A phenylalanine flanked by two glutamates sits in a loop between helices of the DUF2019 domain-containing protein from an unclassified Aureimonas, an oily ring in acidic surroundings. This protein is the target, and the binder is a nanobody of 114 residues. All structures and effects on binding described here come from computation, not experiment.

Target sequence: MITSTELKTASLNVLISEFTESAVRQAELQDDAEFENEDDIEAISREIYWGWEIRDEILARGADGTAALLGLFAYPSMQVKLSAAKAVLHAEPNRAREMIEAIAYASHPPQSGDAGMCLSFIDKQYPWQKE

Starting binder: QVQLVETGGGLVQPGGSLRLSCTASGFIDSMLLLTWYRQAPGKQRELVAVIRGSGGNPNYTDSVRGRFTISRDNTKNMVYLQMNSLKPEDTAVYYCNVAPLPSWGQGTQVTVSS

The predicted pose of the binder on its target:
Amino acid sequence: MITSTELKTASLNVLISEFTESAVRQAELQDDAEFENEDDIEAISREIYWGWEIRDEILARGADGTAALLGLFAYPSMQVKLSAAKAVLHAEPNRAREMIEAIAYASHPPQSGDAGMCLSFIDKQYPWQKE
Amino acid sequence: QVQLVETGGGLVQPGGSLRLSCTASGFIDSMLLLTWYRQAPGKQRELVAVIRGSGGNPNYTDSVRGRFTISRDNTKNMVYLQMNSLKPEDTAVYYCNVAPLPSWGQGTQVTVSS
């Protein structure tokens, strides 16, 4: 795992690997968490925040970063797909929404519940155009 | 940036009730854990109640189970803590947190006194 300082100089391939691993760890921590345990809540929160730091750096790489995140839509992990779709929502709103919607209907908790909630927020503030 | 503001605290007699509110000013994604903590003077902050925004059953620390109810209104980006049968030992500053938000607000004071 690389440091926050190393993000700025890491290659895009390394950033995508770290983003993917962070999403996998988020799902694992959520599966194991006891919500009354502050240490478990804090660990999940730190991992999510780390994923956001990596996401921000990937997006700072411009179109190459966006394309790399879109490539994660094929990754065989529901959490990786969801995290990537959220990350590209502003850059690729239609493709992101399609993936989030697919996850919402997949009956795969907790990711399907998280995706459904994300759709509800998006629909209230940024109505989608049909293709 | 998401900002959190706690309201609804006050002075109440033992056995009374209060309803705390926590307002979020932005999009809450990832984890969507909605948590109430409290901190009494000279003590460490402790978890009171937690609920997933995506659904599922809330959880509570033992000292409040059956008396407090956490809930969420997704349409208003609000989290509530209904506190019934209040006891002097519930006196504290109450904070909400939405994981993974990194900061704590100023909190809202709850004082249970005769």

Residues are numbered sequentially along each chain, not by an antibody scheme. Each round edits the template, the best binder so far, within its three recognition loops, CDR1 to CDR3. The first template is the starting binder, which has no reliably predicted position on the target.

## Round 1: D29N

With D29N, the binder is predicted to hold the target less firmly than the template does. The edit removes a negative charge from CDR1 while nearly preserving the side chain's shape. Neither version docks convincingly, so no contact explains the loss, and Asp29 stays.

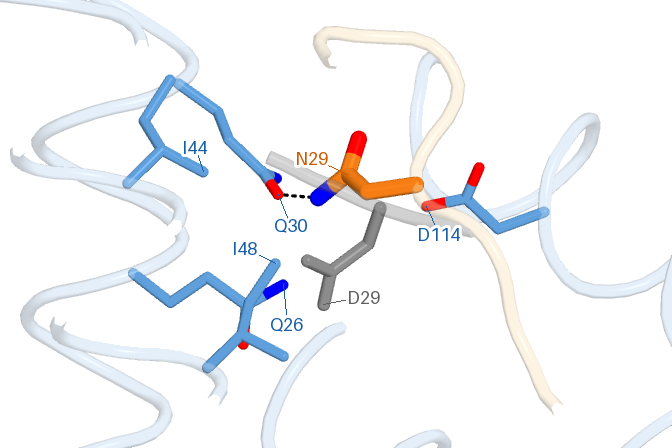
D29N with the old binder laid onto the new pose, showing the old side chain in gray, the new in orange and target residues, including Gln30, Ile44 and Asp114, in blue. These views use one predicted model apiece and draw its polar contacts as dashes; a bond that most other predictions lack is treated as absent in the text.

## Round 2: R52N and S54K

Together, R52N and S54K seem to hurt predicted binding. They move a positive charge two places along CDR2 and leave a short amide where a long arginine stood. With both poses uncertain, the loss cannot be traced to a contact or to one edit, and the pair is dropped.

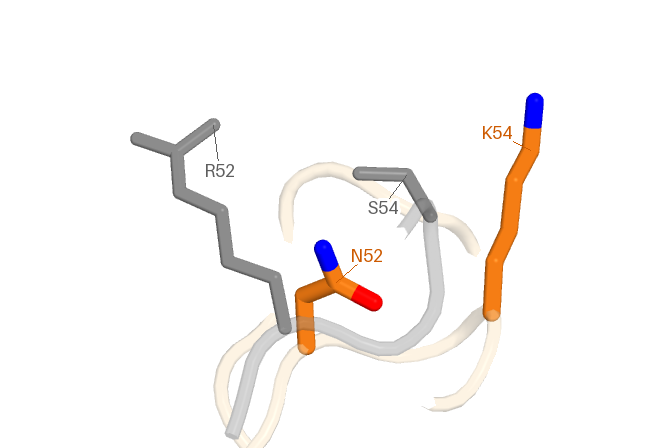
R52N and S54K with the old binder laid onto the new pose, no target residue being near enough to draw.

## Round 3: S30N and P100R

S30N and P100R bring computed binding down relative to the template. The first enlarges a polar side chain in CDR1, and the second replaces a rigid CDR3 proline with a flexible, charged arginine. The loop may become looser, but there is no dependable structure to check this against. Neither edit is kept.

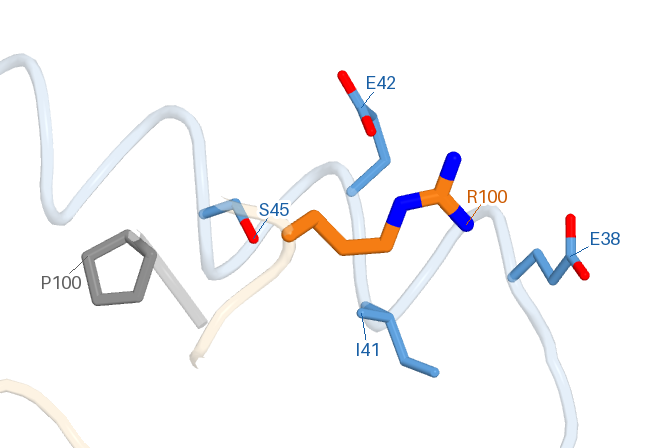
P100R with the old binder laid onto the new pose, beside target Glu38, Ile41, Glu42 and Ser45.

## Round 4: L32R and V50A

With L32R and V50A, the binder's modelled hold is weaker than the template's. A charge replaces a hydrophobic side chain in CDR1, and a hydrophobic side chain shrinks in CDR2. The placement is unresolved before and after, which leaves the cause open, and the template stands.

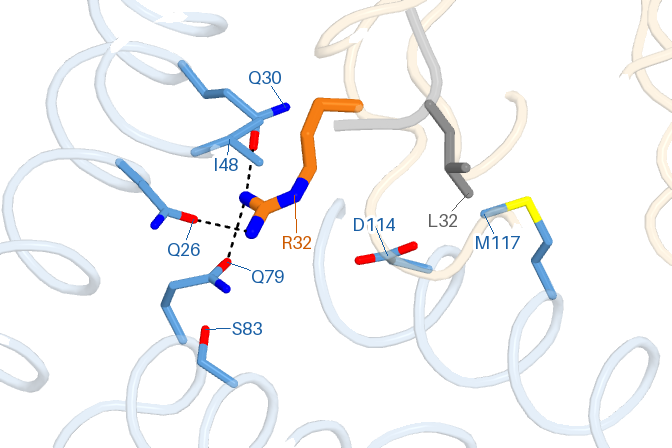
L32R among target residues including Gln26, Gln30, Asp114 and Met117.

## Round 5: L32I and A99W

L32I with A99W appears to impair binding in the model. Isoleucine moves a branch point nearer the CDR1 backbone, while tryptophan adds a large ring system to CDR3. The added hydrophobic bulk yields no credible docking to interpret, and both edits are discarded.

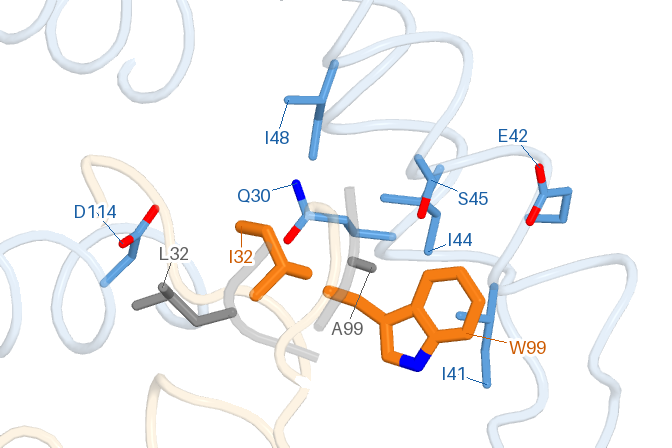
L32I and A99W with target residues including Gln30, Ile41, Ile44 and Ile48.

## Round 6: S54K

With S54K alone, predicted binding is down against the template. This separates one edit of round 2 from its partner: a long, positive side chain at this CDR2 position is unfavorable even with the binder's Arg52 intact. The geometry is too uncertain to say why, and Ser54 stays.

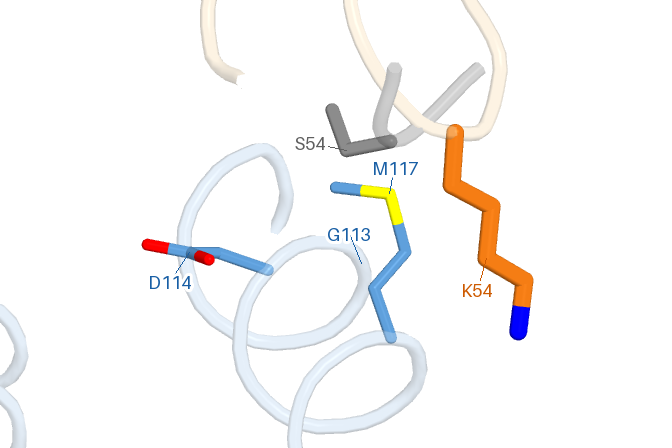
S54K beside target Gly113, Asp114 and Met117.

## Round 7: S30R

With S30R, the binder is expected to grip less firmly than the template. An arginine in CDR1 might seem suited to an acidic target, but opposite charges help most when they are held close together. No such pairing can be established for either version, and the edit is set aside.

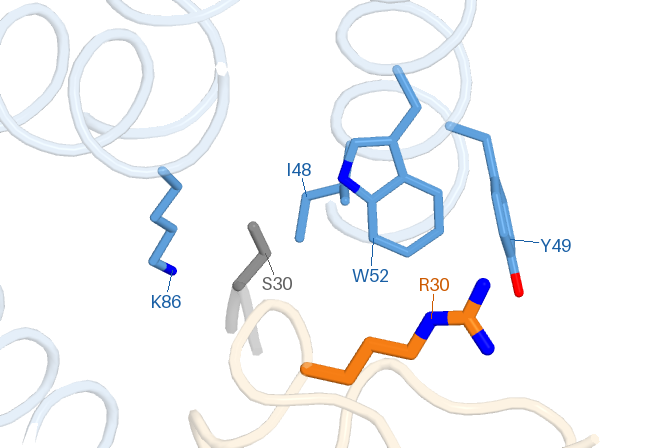
S30R with target Ile48, Tyr49, Trp52 and Lys86.

## Round 8: D29W and T35D

D29W and T35D together seem to weaken computed binding. The binder's CDR1 gains a bulky aromatic group, and its negative charge moves from position 29 to position 35. The complex remains ill defined, so contacts offer no explanation, and the template is unchanged.

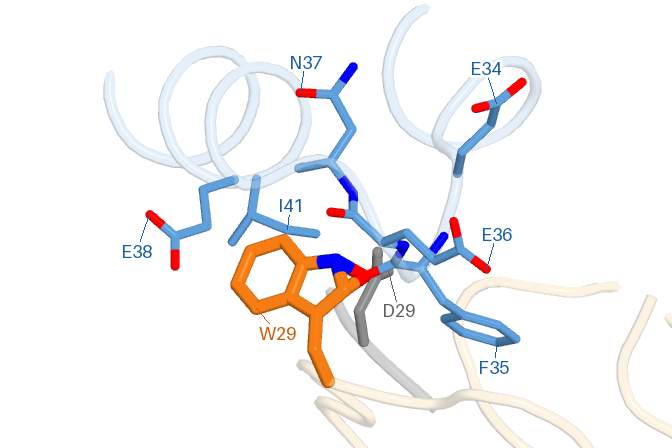
D29W with the old binder laid onto the new pose, beside target Glu34 through Glu38 and Ile41.

## Round 9: F27V and S54R

F27V and S54R put predicted binding below that of the template. CDR1 loses an aromatic ring, and position 54 in CDR2 again receives a long, positive side chain. The result echoes round 6, but either edit could be responsible, and neither pose is trustworthy. Both edits are dropped.

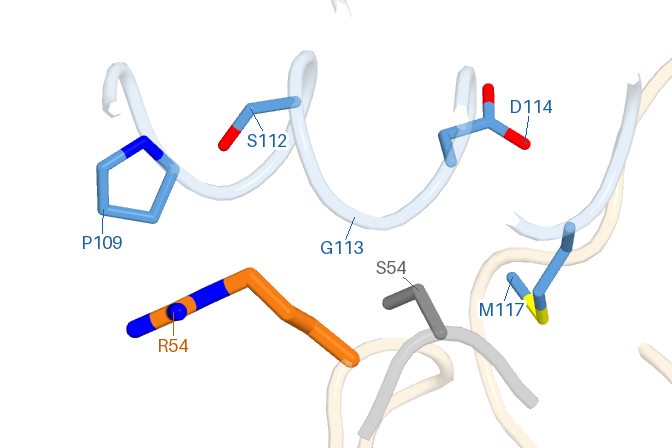
S54R near target Pro109, Ser112, Gly113, Asp114 and Met117.

## Round 10: R52K and G53A

With R52K and G53A, the binder holds the target less firmly in the model. Both CDR2 edits are conservative: lysine keeps the charge but lacks arginine's flat guanidinium group, and alanine adds only a methyl. No settled pose shows which difference matters, and the template remains.

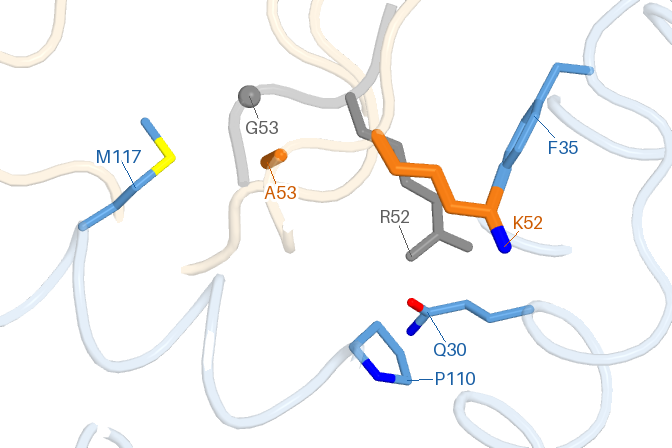
R52K and G53A with target Gln30, Phe35, Pro110 and Met117.

## Round 11: G53S

G53S seems to help predicted binding. The binder, previously without a clear placement, now takes a defined one, with Ser53 of CDR2 resting against Met117 on a target helix.

Serine offers a small surface for the pliable methionine to meet, and it allows fewer backbone conformations than glycine, which may steady the loop. Alanine would restrict the backbone too, but in round 10 it comes with R52K, so its own effect is unknown. G53S is carried forward into the new template.

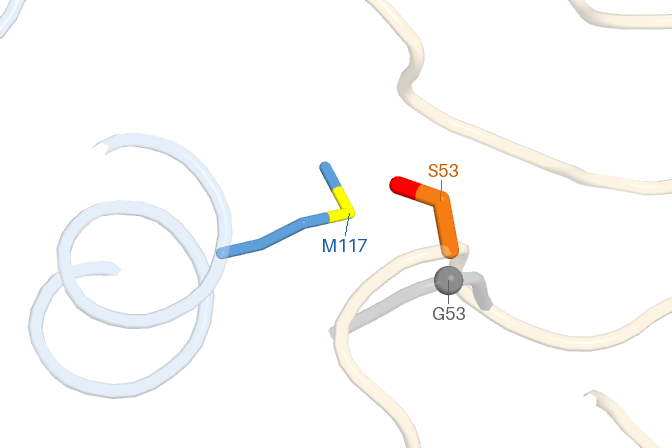
G53S beside target Met117.

## Round 12: L33F and A99V

L33F and A99V send computed binding far above that of the template. In CDR1, the binder's Leu33 lies against target Phe35 and Ile41, whereas Phe33 meets Phe35 and Gln30. In CDR3, Ala99 only grazes target Ile41 and Ser45, whereas Val99 packs against Ile41. The binder's framework residue Leu47 also changes partners, leaving target Glu36 for Phe35, Asn37 and Ile41.

A plausible reading is that the edits divide the hydrophobic surface between them. One aromatic ring meets another, while valine's extra methyl groups cover the isoleucine that position 33 gives up. Neither edit is tested alone, so the credit belongs to the pair, and both enter the template.

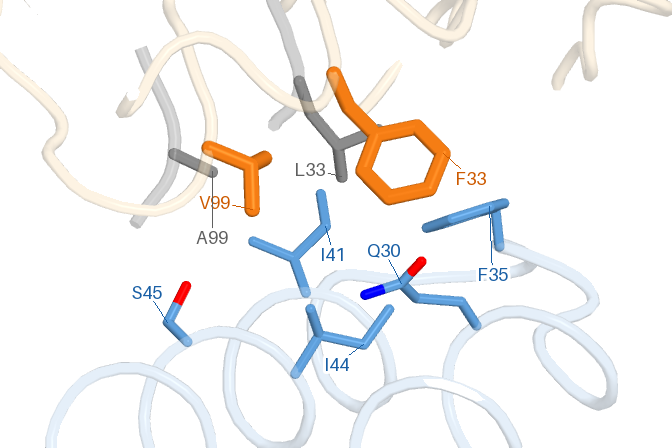
L33F and A99V with target Gln30, Phe35, Ile41, Ile44 and Ser45.

## Round 13: F33I and V99N

With F33I and V99N, the binder is predicted to hold the target far less firmly. In the template, the binder's Phe33 lies against target Gln30 and Phe35, and its Val99 against Ile41. The variant loses any definite placement.

Isoleucine is hydrophobic but has no flat aromatic face, and asparagine would offer a polar amide to a hydrocarbon partner. Either mismatch could undo the packing, and the template keeps Phe33 and Val99.

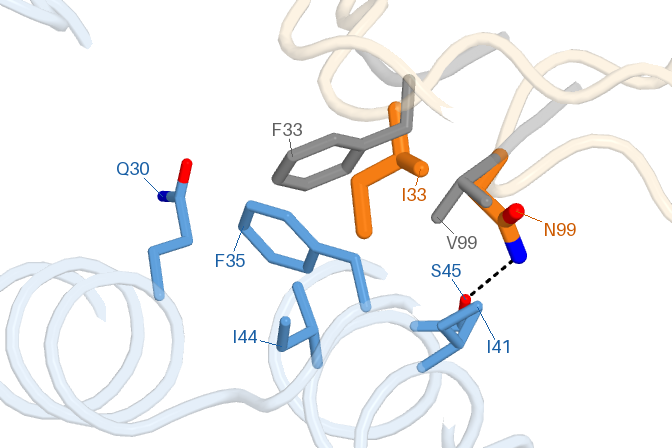
F33I and V99N with target Gln30, Phe35, Ile41, Ile44 and Ser45.

## Round 14: N59K

N59K seems not to matter for predicted binding. Both side chains at this CDR2 position lean on target Phe35, perhaps because lysine's hydrocarbon stem serves as well as asparagine does. Elsewhere, the binder's Val99 gains contact with target Ile44, and its Leu101 forms a backbone hydrogen bond to target Ser45. These additions bring no clear benefit, and Asn59 stays.

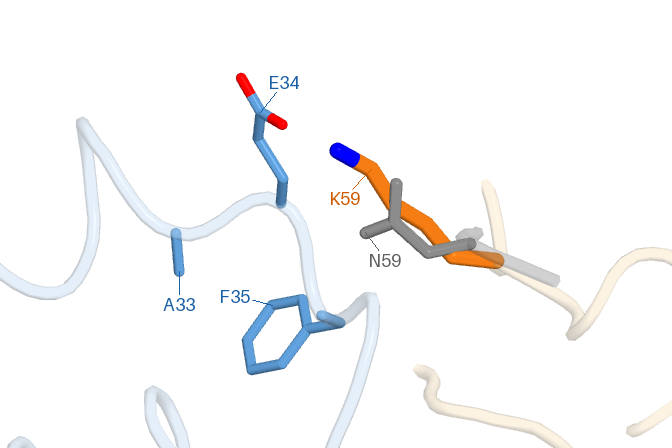
N59K beside target Ala33, Glu34 and Phe35.

## Round 15: F27Y and V50P

With F27Y and V50P, modelled binding falls far below that of the template. Beforehand, Phe27 of CDR1 rests on target Phe121, and Val50 of CDR2 on target Phe35. Afterward, the binder cannot be positioned with confidence.

Tyrosine adds a hydroxyl to a nonpolar contact, while proline removes a backbone hydrogen bond donor and may distort the strand leading into CDR2. Proline is the more drastic chemical change, but the two effects are not separated. Neither edit is kept.

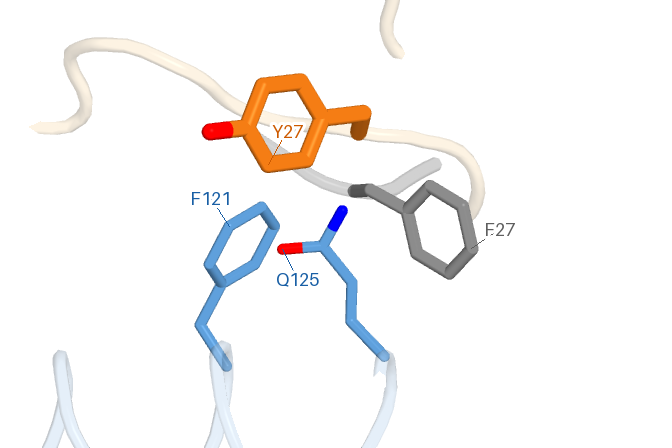
F27Y with the variant laid onto the earlier design's pose, beside target Phe121 and Gln125.

## Round 16: R52M

With R52M, the binder's predicted hold is far weaker than the template's. Arg52 of CDR2 forms a salt bridge with target Asp114, hydrogen bonds to Gln30 and lies against Pro110. With methionine, no reliable pose remains.

Methionine preserves much of the length and hydrophobic surface, but it has neither a charge nor a side-chain hydrogen bond donor. Because this is a single edit, it suggests that arginine's polar tip helps anchor the interface. Arg52 stays.

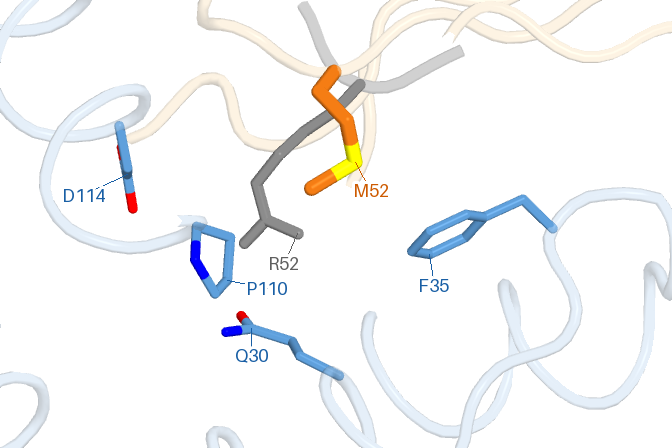
R52M with target Gln30, Phe35, Pro110 and Asp114.

## The final design

The best design overall is the template from round 12, carrying L33F, G53S and A99V. It is predicted to bind far better than the starting binder, and its interface is modelled with confidence.

Final binder: QVQLVETGGGLVQPGGSLRLSCTASGFIDSMLFLTWYRQAPGKQRELVAVIRSSGGNPNYTDSVRGRFTISRDNTKNMVYLQMNSLKPEDTAVYYCNVVPLPSWGQGTQVTVSS

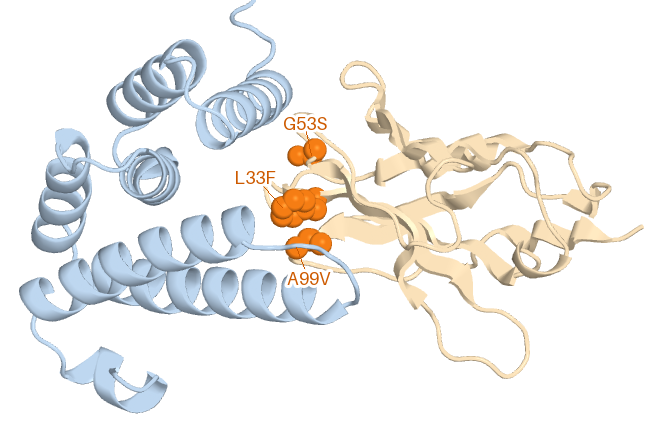
The whole final complex, with the target pale blue, the binder pale orange and the side chains that differ from the start as orange spheres.

## What the predictions favor

The predictions favor a largely hydrophobic cradle for target Phe35 and Ile41. The binder's Phe33, Leu47, Val50 and Asn59 gather around the ring, while its Val99 and Leu47 cover the isoleucine. An aromatic residue at position 33 and a compact, branched hydrophobic one at 99 are supported as a pair. Position 59 accepts either asparagine or lysine.

In CDR2, they favor arginine at 52, reaching target Asp114 and Gln30, followed by small residues. Ser54 fits against target Gly113. Serine is preferred to glycine at 53, possibly for its effect on loop shape, since its contact with target Met117 is not among those of the final model.

Other binder contacts extend the interface, though none is tested alone. Pro100 nestles among target Ser45, Ile48, Tyr49 and Trp52, with a backbone hydrogen bond to Tyr49. The binder's Phe27, Leu32 and Tyr37 meet target Phe121, Gln30 and Glu38, respectively.

The changes most clearly to avoid are R52M, F33I with V99N, and F27Y with V50P, each of which costs the predicted pose. Long, positive side chains at binder positions 30 and 54 are also disfavored, on weaker evidence from designs with uncertain placement. Although this target is acidic, none of the edits that add positive charge improves predicted binding, and what the models favor is a well-placed arginine beside closely fitted hydrophobic packing.